Engineer: A glutamine stands out among the alanines of a helix near the start of our target, a DUF3168 domain-containing protein from Sphingomonadaceae.

The target sequence is: MSAIHAAALDAQFNAPGSAAADYDDGLSVLPIRVILSQPDVLAGAGQQIVTATMIIDMRRSEVPSPAHSAVVRVGERDADGVLNVSASYQLVDEPLSDVEGLTWSCGAELIAP

The starting minibinder, with 67 residues, is: SAEDEALVRRFFSEIFARGPEPYRSGRARRKVAREFFRFIDENDVDEDDAEELAEYMERFLERLARR

Backbone model:
Amino acid sequence: MSAIHAAALDAQFNAPGSAAADYDDGLSVLPIRVILSQPDVLAGAGQQIVTATMIIDMRRSEVPSPAHSAVVRVGERDADGVLNVSASYQLVDEPLSDVEGLTWSCGAELIAP
Amino acid sequence: SAEDEALVRRFFSEIFARGPEPYRSGRARRKVAREFFRFIDENDVDEDDAEELAEYMERFLERLARR
């Protein structure tokens, strides 16, 4: 893995339009950066009953092996590092790796407040 | 290499700070693509790295356009 590719990914995952999150697999909580998008990638893959309402992208360097039912709490971090959660999602479906093996795309369902 | 990393980080950060508008029209996307190739040329980025960065750029633009 090239350091130049890692730098490009870091810029992407910290840009406006990305979000702060806590990844919680029930054993530990990892502070990460995520990118949320619509599930039309899943819709374009074939026939489906869509179970995910969101696609959450995360970097393999931050989450090496996403757990099937982990919880991702998305929000904004304040100056003290505290996450102000705006939405929580439970990961569903198998995580999909990109071609380069650097990011995971995970289907997710919104957890009702 | 560390110098190249800093240049890449700065370039992408500046592009993405503009929000989603530059990525929604073909004219705006061609302008960003031109800036990318200028960046590649001005900094003598290796050809193999440039090809991989171009693929990431397209993926970035698609993700940002869908927000």
């Amino acid at each position: 893995m090239s350091a130049i590719h890692a730098a490009a990914l870091d810029a992407q995952f910290n840009a406006p339009g990305s979000a702060a999150a806590d990844y919680d697999d029930g054993l530990s909580v990892l502070p990460i950066r995520v990118i949320l998008s619509q599930p039309d990638v899943l819709a374009g893959a074939g026939q489906q009953i869509v179970t995910a309402t969101m696609i959450i992208d995360m970097r393999r360097s931050e989450v090496p092996s996403p757990a099937h039912s982990a919880v991702v709490r998305v929000g904004e971090r304040d100056a003290d590092g505290v996450l102000n959660v705006s939405a929580s999602y439970q990961l569903v479906d198998e995580p999909l790796s990109d071609v380069e093996g650097l990011t995971w795309s995970c289907g997710a369902e919104l957890i009702a407040p | 290499s560390a110098e190249d990393e800093a240049l890449v980080r700065r370039f992408f950060s500046e592009i993405f700070a503009r929000g989603p508008e530059p990525y929604r029209s073909g004219r705006a996307r061609r302008k960003v693509a031109r800036e990318f190739f200028r960046f590649i040329d001005e900094n003598d980025v290796d050809e193999d790295d440039a090809e991989e960065l171009a693929e990431y750029m397209e993926r970035f633009l698609e993700r940002l356009a869908r927000r």

Analyst: That is the target's Gln12. All the structures and binding changes we discuss come from computation, not experiment.

Engineer: The starting binder has no reliable placement on the target, so its contacts are unknown. How does mutating its Glu5 to Ser, in helix 1, affect affinity?

Analyst: No discernible effect is predicted. Ser5 only grazes the target's Ala3, Ile4 and Ala7, and we keep the starting design.

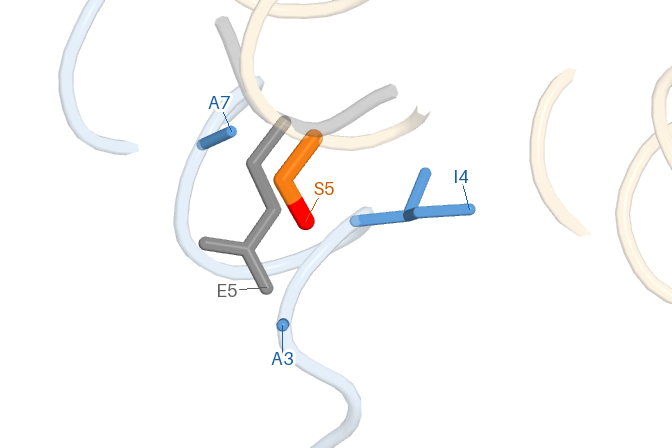
Binder Glu5 to Ser near target Ala3, Ile4 and Ala7, with the old side chain gray, the new one orange and target residues blue. These views use one predicted model apiece and draw its polar contacts as dashes; some don't hold up in repeat predictions, and the text doesn't count them.

Engineer: Should I expect a boost from binder Phe16 to Trp in helix 1 with Leu53 to Lys in helix 4? Neither has known contacts.

Analyst: No, expect a decline. This design also finds no reliable placement, and the two mutations' effects cannot be separated.

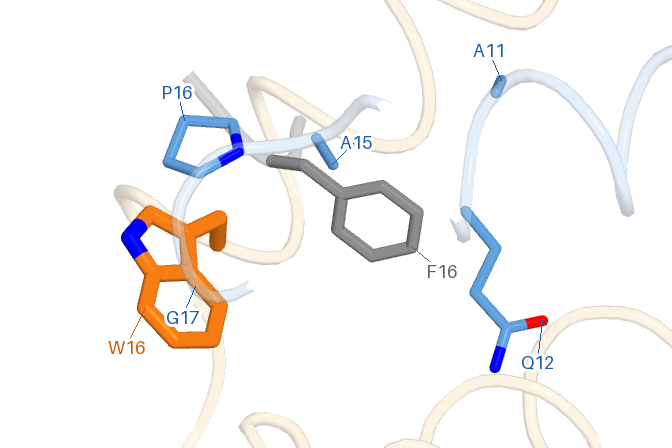
Binder Phe16 to Trp, with target Ala11, Gln12, Ala15, Pro16 and Gly17.

Engineer: Would binder Pro22 to Ala, in helix 2 and likewise without known contacts, improve our hit?

Analyst: Yes, an improvement is predicted, making this the best design so far. Ala22 has no steady contact with the target, so the benefit may be indirect: alanine generally suits a helix better than proline.

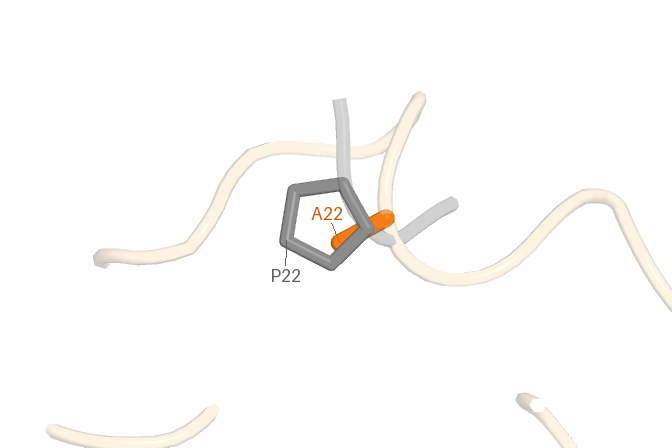
Binder Pro22 to Ala, with no target residue close enough to draw.

Engineer: With Ala22 in place, the binder's Arg63 in helix 4 just brushes target Asp57. Does Arg63 to Lys keep, gain or lose binding?

Analyst: It is predicted to keep it. Lys63 forms a salt bridge with Asp57 and rests against the target's Ile35 and Ser37, but contacts elsewhere both come and go, perhaps cancelling out. Arg63 stays.

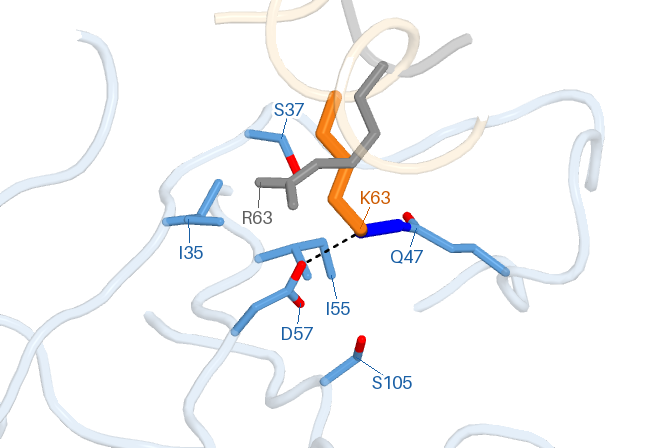
Binder Arg63 to Lys, with the old binder overlaid on the new pose, near target Ile35, Ser37 and Asp57.

Engineer: Binder Arg9, in helix 1, lies against target Ala7 and forms a salt bridge with Asp10, while binder Phe16 covers target Ala11, Gln12 and Ala15. Is Arg9 to Ile with Phe16 to Arg a downgrade?

Analyst: Yes, a large predicted downgrade, with no dependable binding arrangement. Isoleucine cannot form the salt bridge, and arginine brings charge to a mostly nonpolar patch. Either could be responsible.

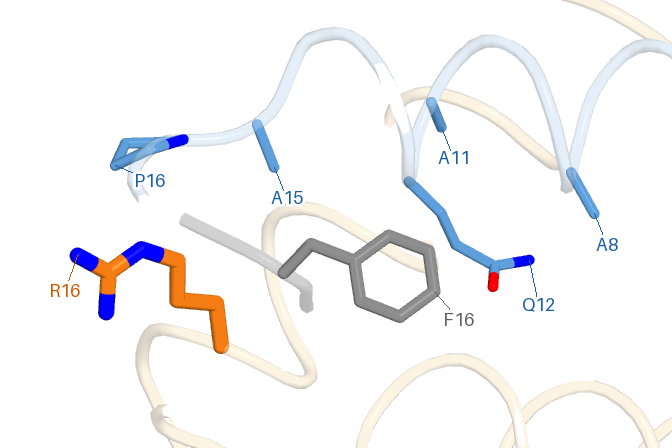
Binder Phe16 to Arg, with target Ala8, Ala11, Gln12, Ala15 and Pro16.

Engineer: The binder's Val8, in helix 1, nestles against target Ile4, Ala7 and Ala8. Rate Val8 to Leu as positive, negative or null for affinity.

Analyst: Strongly negative, by prediction, and the placement becomes uncertain. Alanines let helices approach closely, so there may be no room for a longer side chain.

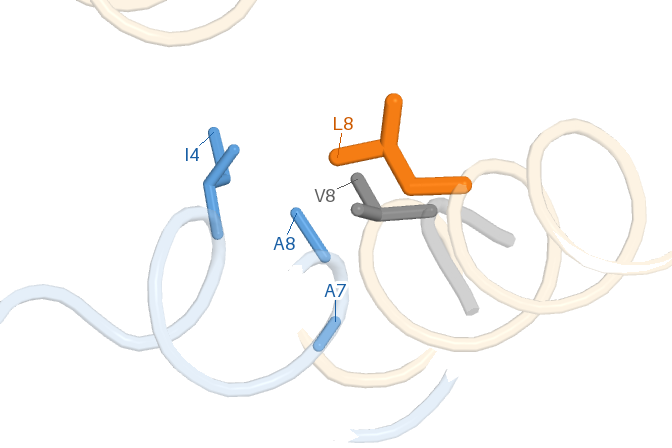
Binder Val8 to Leu, with target Ile4, Ala7 and Ala8.

Engineer: Evaluate binder Phe16 to Asp alone, replacing the ring over target Ala11, Gln12 and Ala15.

Analyst: Predicted affinity decreases, and the binder has no clear placement. A carboxylate probably pays to shed water here without finding a positive partner.

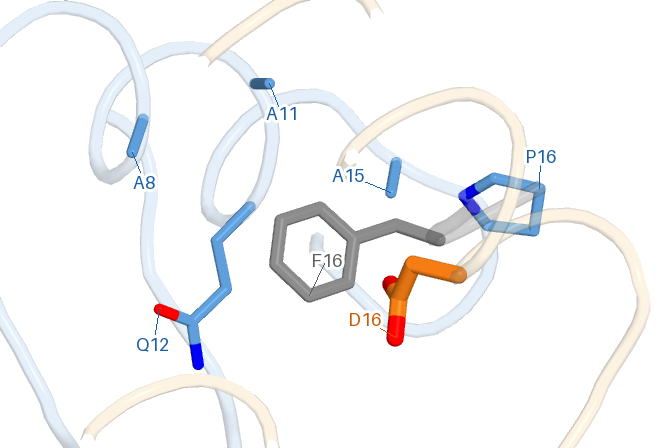
Binder Phe16 to Asp, overlaid on the earlier pose, with target Ala11, Gln12, Ala15 and Pro16.

Engineer: Binder Arg9 pairs with target Asp10, and binder Arg63 brushes target Asp57. Should I expect Arg9 to Asp with Arg63 to Lys to boost binding?

Analyst: No, expect a steep decline, with no trustworthy interface. Lys63 alone looks neutral in this same background, so suspicion falls on Asp9, which would face the like charge of target Asp10.

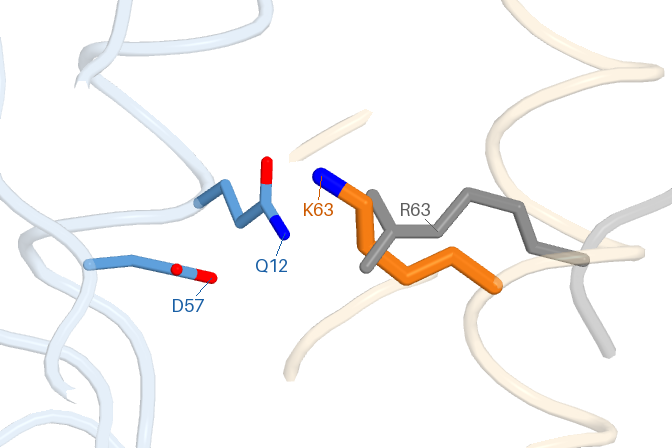
Binder Arg63 to Lys, with target Gln12 and Asp57.

Engineer: Binder Glu5 now touches target Ala3, and binder Val8 meets target Ile4, Ala7 and Ala8. Would Glu5 to His with Val8 to Ile improve our hit?

Analyst: No, a major setback is predicted, again without a settled placement. Crowding at position 8 would fit the leucine result, but His5 may contribute too.

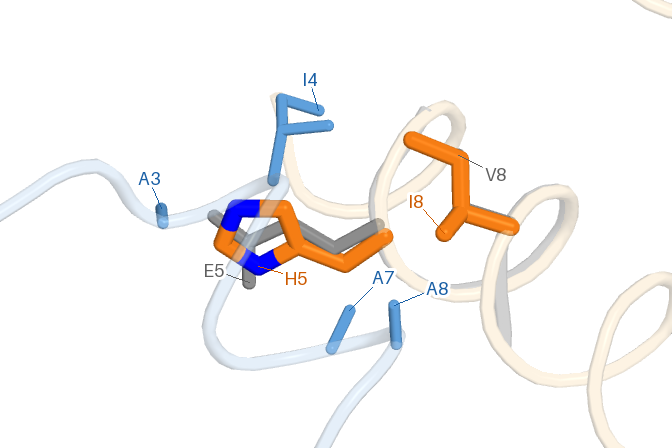
Binder Val8 to Ile and Glu5 to His, with target Ala3, Ile4, Ala7 and Ala8.

Engineer: The binder's Tyr56, in helix 4, lies on target His5, Ala8 and Leu9 and hydrogen-bonds to Gln12. Does Tyr56 to Leu keep, gain or lose binding?

Analyst: It is expected to keep it. Leu56 retains target Ala8 and Leu9 but gives up His5 and the hydrogen bond, while binder Leu53 picks up His5. Nonpolar packing may be what matters most here. Tyr56 stays for now.

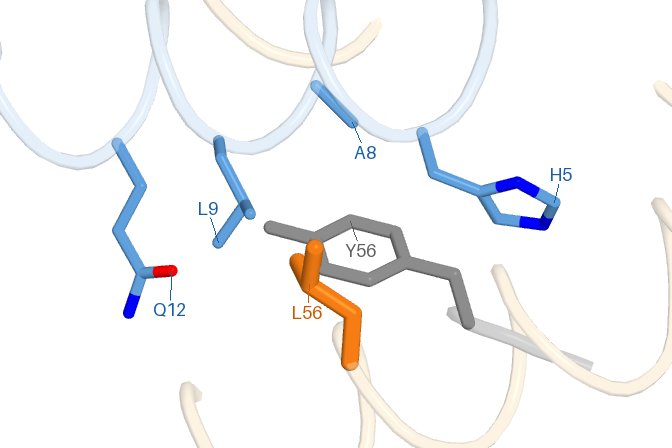
Binder Tyr56 to Leu, with target His5, Ala8, Leu9 and Gln12.

Engineer: Binder Phe12, in helix 1, rests on target Ala8. Is Phe12 to Tyr a downgrade?

Analyst: No, a predicted upgrade, and it becomes the best design so far. Tyr12 spans the target's Ala8, Ala11 and Gln12 and hydrogen-bonds to Gln12. The binder shifts, its Phe16 leaving target Ala11 and Gln12 for Pro16. The added hydroxyl plausibly anchors this arrangement.

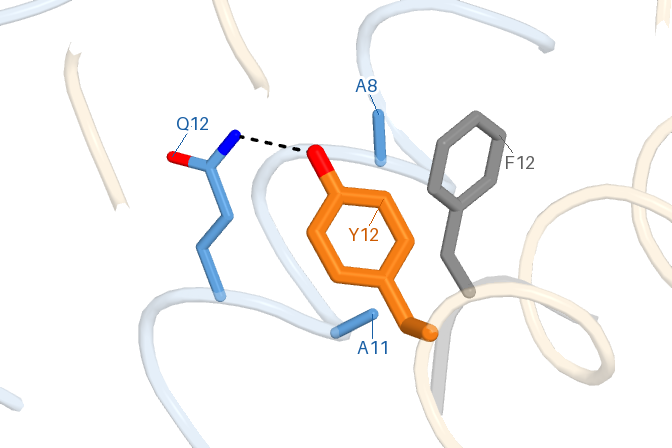
Binder Phe12 to Tyr, with target Ala8, Ala11 and Gln12.

Engineer: With Tyr12 carried forward, binder Arg63 contacts target Ser37, forms a salt bridge with Asp57 and hydrogen-bonds to Ser105. Rate Arg63 to Lys in this setting.

Analyst: Strongly negative, the prediction says. Lys63 keeps the salt bridge but loses target Ser105, and binder Tyr12 loses its hydrogen bond to target Gln12. Arginine's broader head may hold the shifted arrangement together, which would explain why lysine is tolerated only before the shift.

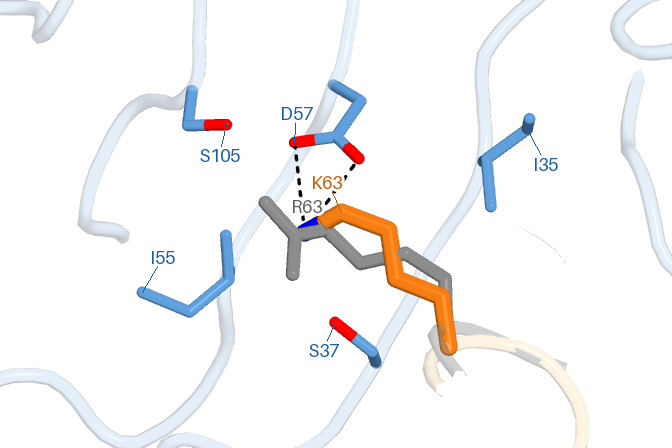
Binder Arg63 to Lys, with target Ile35, Ser37, Asp57 and Ser105.

Engineer: Binder Glu5 touches target Ala3 and Ala7, and binder Leu64, in helix 4, touches target Gly17. Evaluate Glu5 to Trp with Leu64 to Phe.

Analyst: Predicted affinity falls sharply, and no reliable placement remains. Both put large rings against small target residues, so either might force the surfaces apart.

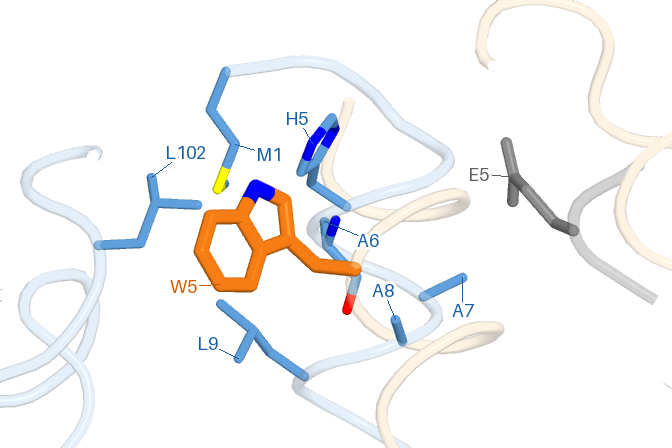
Binder Glu5 to Trp, overlaid on the earlier pose, with target His5, Ala6, Ala7, Ala8 and Leu9.

Engineer: Should I expect a boost from binder Tyr12 to Arg? The tyrosine covers target Ala8 and Ala11 and hydrogen-bonds to Gln12.

Analyst: No, expect a large decline, with the interface left undefined. Arginine can donate hydrogen bonds, but its flexible, charged side chain probably cannot replace a ring lying on alanines.

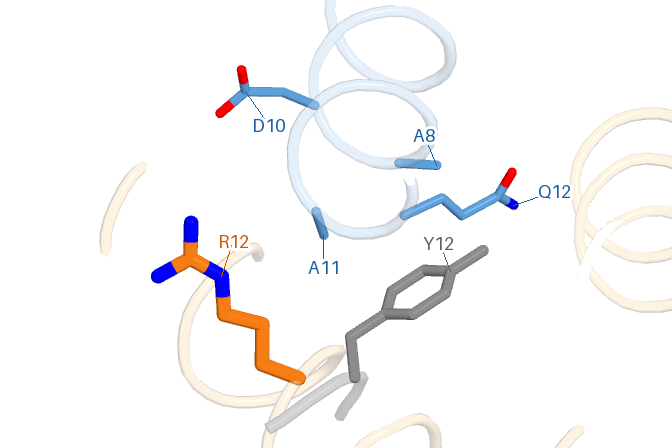
Binder Tyr12 to Arg, overlaid on the earlier pose, with target Ala8, Asp10, Ala11 and Gln12.

Engineer: Binder Phe16 now sits on target Ala15 and Pro16. Binder Tyr56 contacts target His5, Leu9, Asp98, Glu100 and Leu102, with a hydrogen bond to Asp98 and a backbone one to Gln12. Would Phe16 to Asn with Tyr56 to Met improve our hit?

Analyst: Yes, a large improvement is predicted, and this is now the best design so far. Asn16 keeps target Ala15 and Pro16 and adds a hydrogen bond to the backbone of Ala11, something its neutral amide can donate and aspartate cannot. Met56 fits against target His5, Ala8 and Leu9 and keeps the backbone bond to Gln12. Binder Glu52 also moves away from the like-charged target Glu100. Neither mutation appears alone, so the credit belongs to the pair.

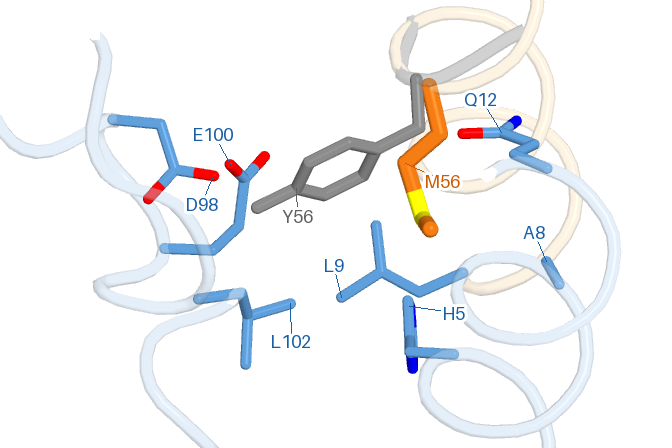
Binder Tyr56 to Met, with target His5, Ala8, Leu9, Gln12, Asp98, Glu100 and Leu102.

Engineer: Binder Glu14, in helix 1, has no lasting target contact. Does Glu14 to Gly keep, gain or lose binding?

Analyst: It is predicted to keep it. Gly14 stays out of the interface too. Binder Arg66 gains hydrogen bonds to the backbone of target Gln38 and Pro39, without evident benefit, so we retain Glu14.

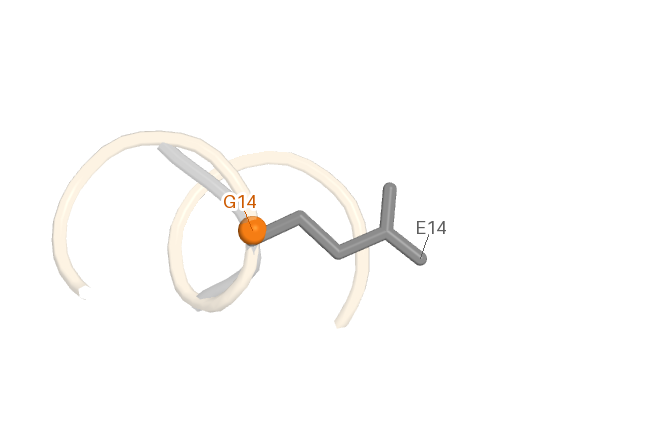
Binder Glu14 to Gly, with no target residue near enough to show.

Engineer: Binder Tyr12 still lies across target Ala8, Ala11 and Gln12, hydrogen-bonding to the last. Is Tyr12 to Phe a downgrade now?

Analyst: Yes, a severe one in the prediction. Phe12 still touches target Ala8 and Gln12 but loses Ala11 and the hydrogen bond, and binder Asn16 and Pro20 come off target Pro16. Only the hydroxyl differs, which supports its role as an anchor.

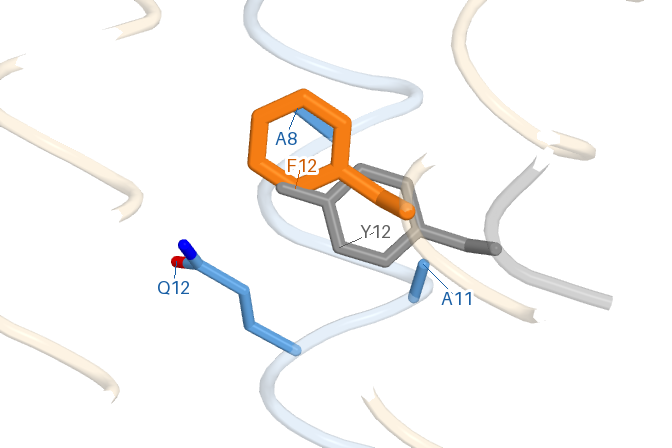
Binder Tyr12 to Phe, with target Ala8, Ala11 and Gln12.

Engineer: Binder Leu53 leans on target Ile4. Rate Leu53 to Met.

Analyst: Null, by prediction. Met53 keeps target Ile4 and reaches His5, while binder Glu52 loses its packing there, possibly an even trade. Leu53 stays.

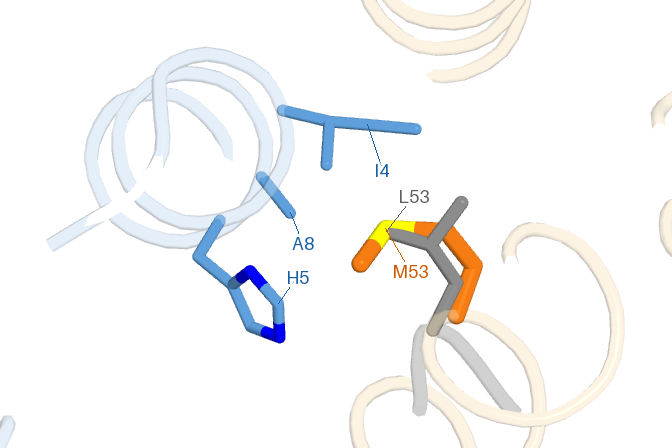
Binder Leu53 to Met, with target Ile4, His5 and Ala8.

Engineer: Which design is best overall?

Analyst: The one carrying Pro22 to Ala, Phe12 to Tyr, Phe16 to Asn and Tyr56 to Met. It is predicted to bind far better than the start, with a confidently modelled interface.

Its sequence is: SAEDEALVRRFYSEINARGPEAYRSGRARRKVAREFFRFIDENDVDEDDAEELAEMMERFLERLARR

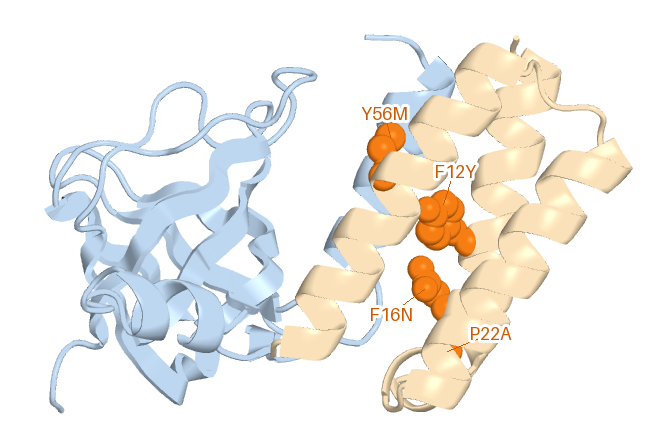
The final complex, with the target pale blue, the binder pale orange and side chains that differ from the start as orange spheres.

Engineer: What does this target want from a binder?

Analyst: The predictions favor a close fit of binder helices 1 and 4 against the target's alanine-rich helix. Binder position 12 wants tyrosine, with a ring for the alanines and a hydroxyl for target Gln12. Position 8 wants a compact valine against target Ile4, Ala7 and Ala8. Binder Asn16, bonding to the backbone of target Ala11, and Met56, against target His5, Ala8 and Leu9, are favored together, as is alanine at binder position 22, away from the interface.

Around that core, the predictions favor binder Arg9 facing target Asp10 and binder Arg63 facing target Asp57. They argue against extra bulk at binder position 8, charge at 12 or 16, an acid at 9, and lysine at 63 once Tyr12 is present. Large rings at 5 and 64 are disfavored, at least in combination.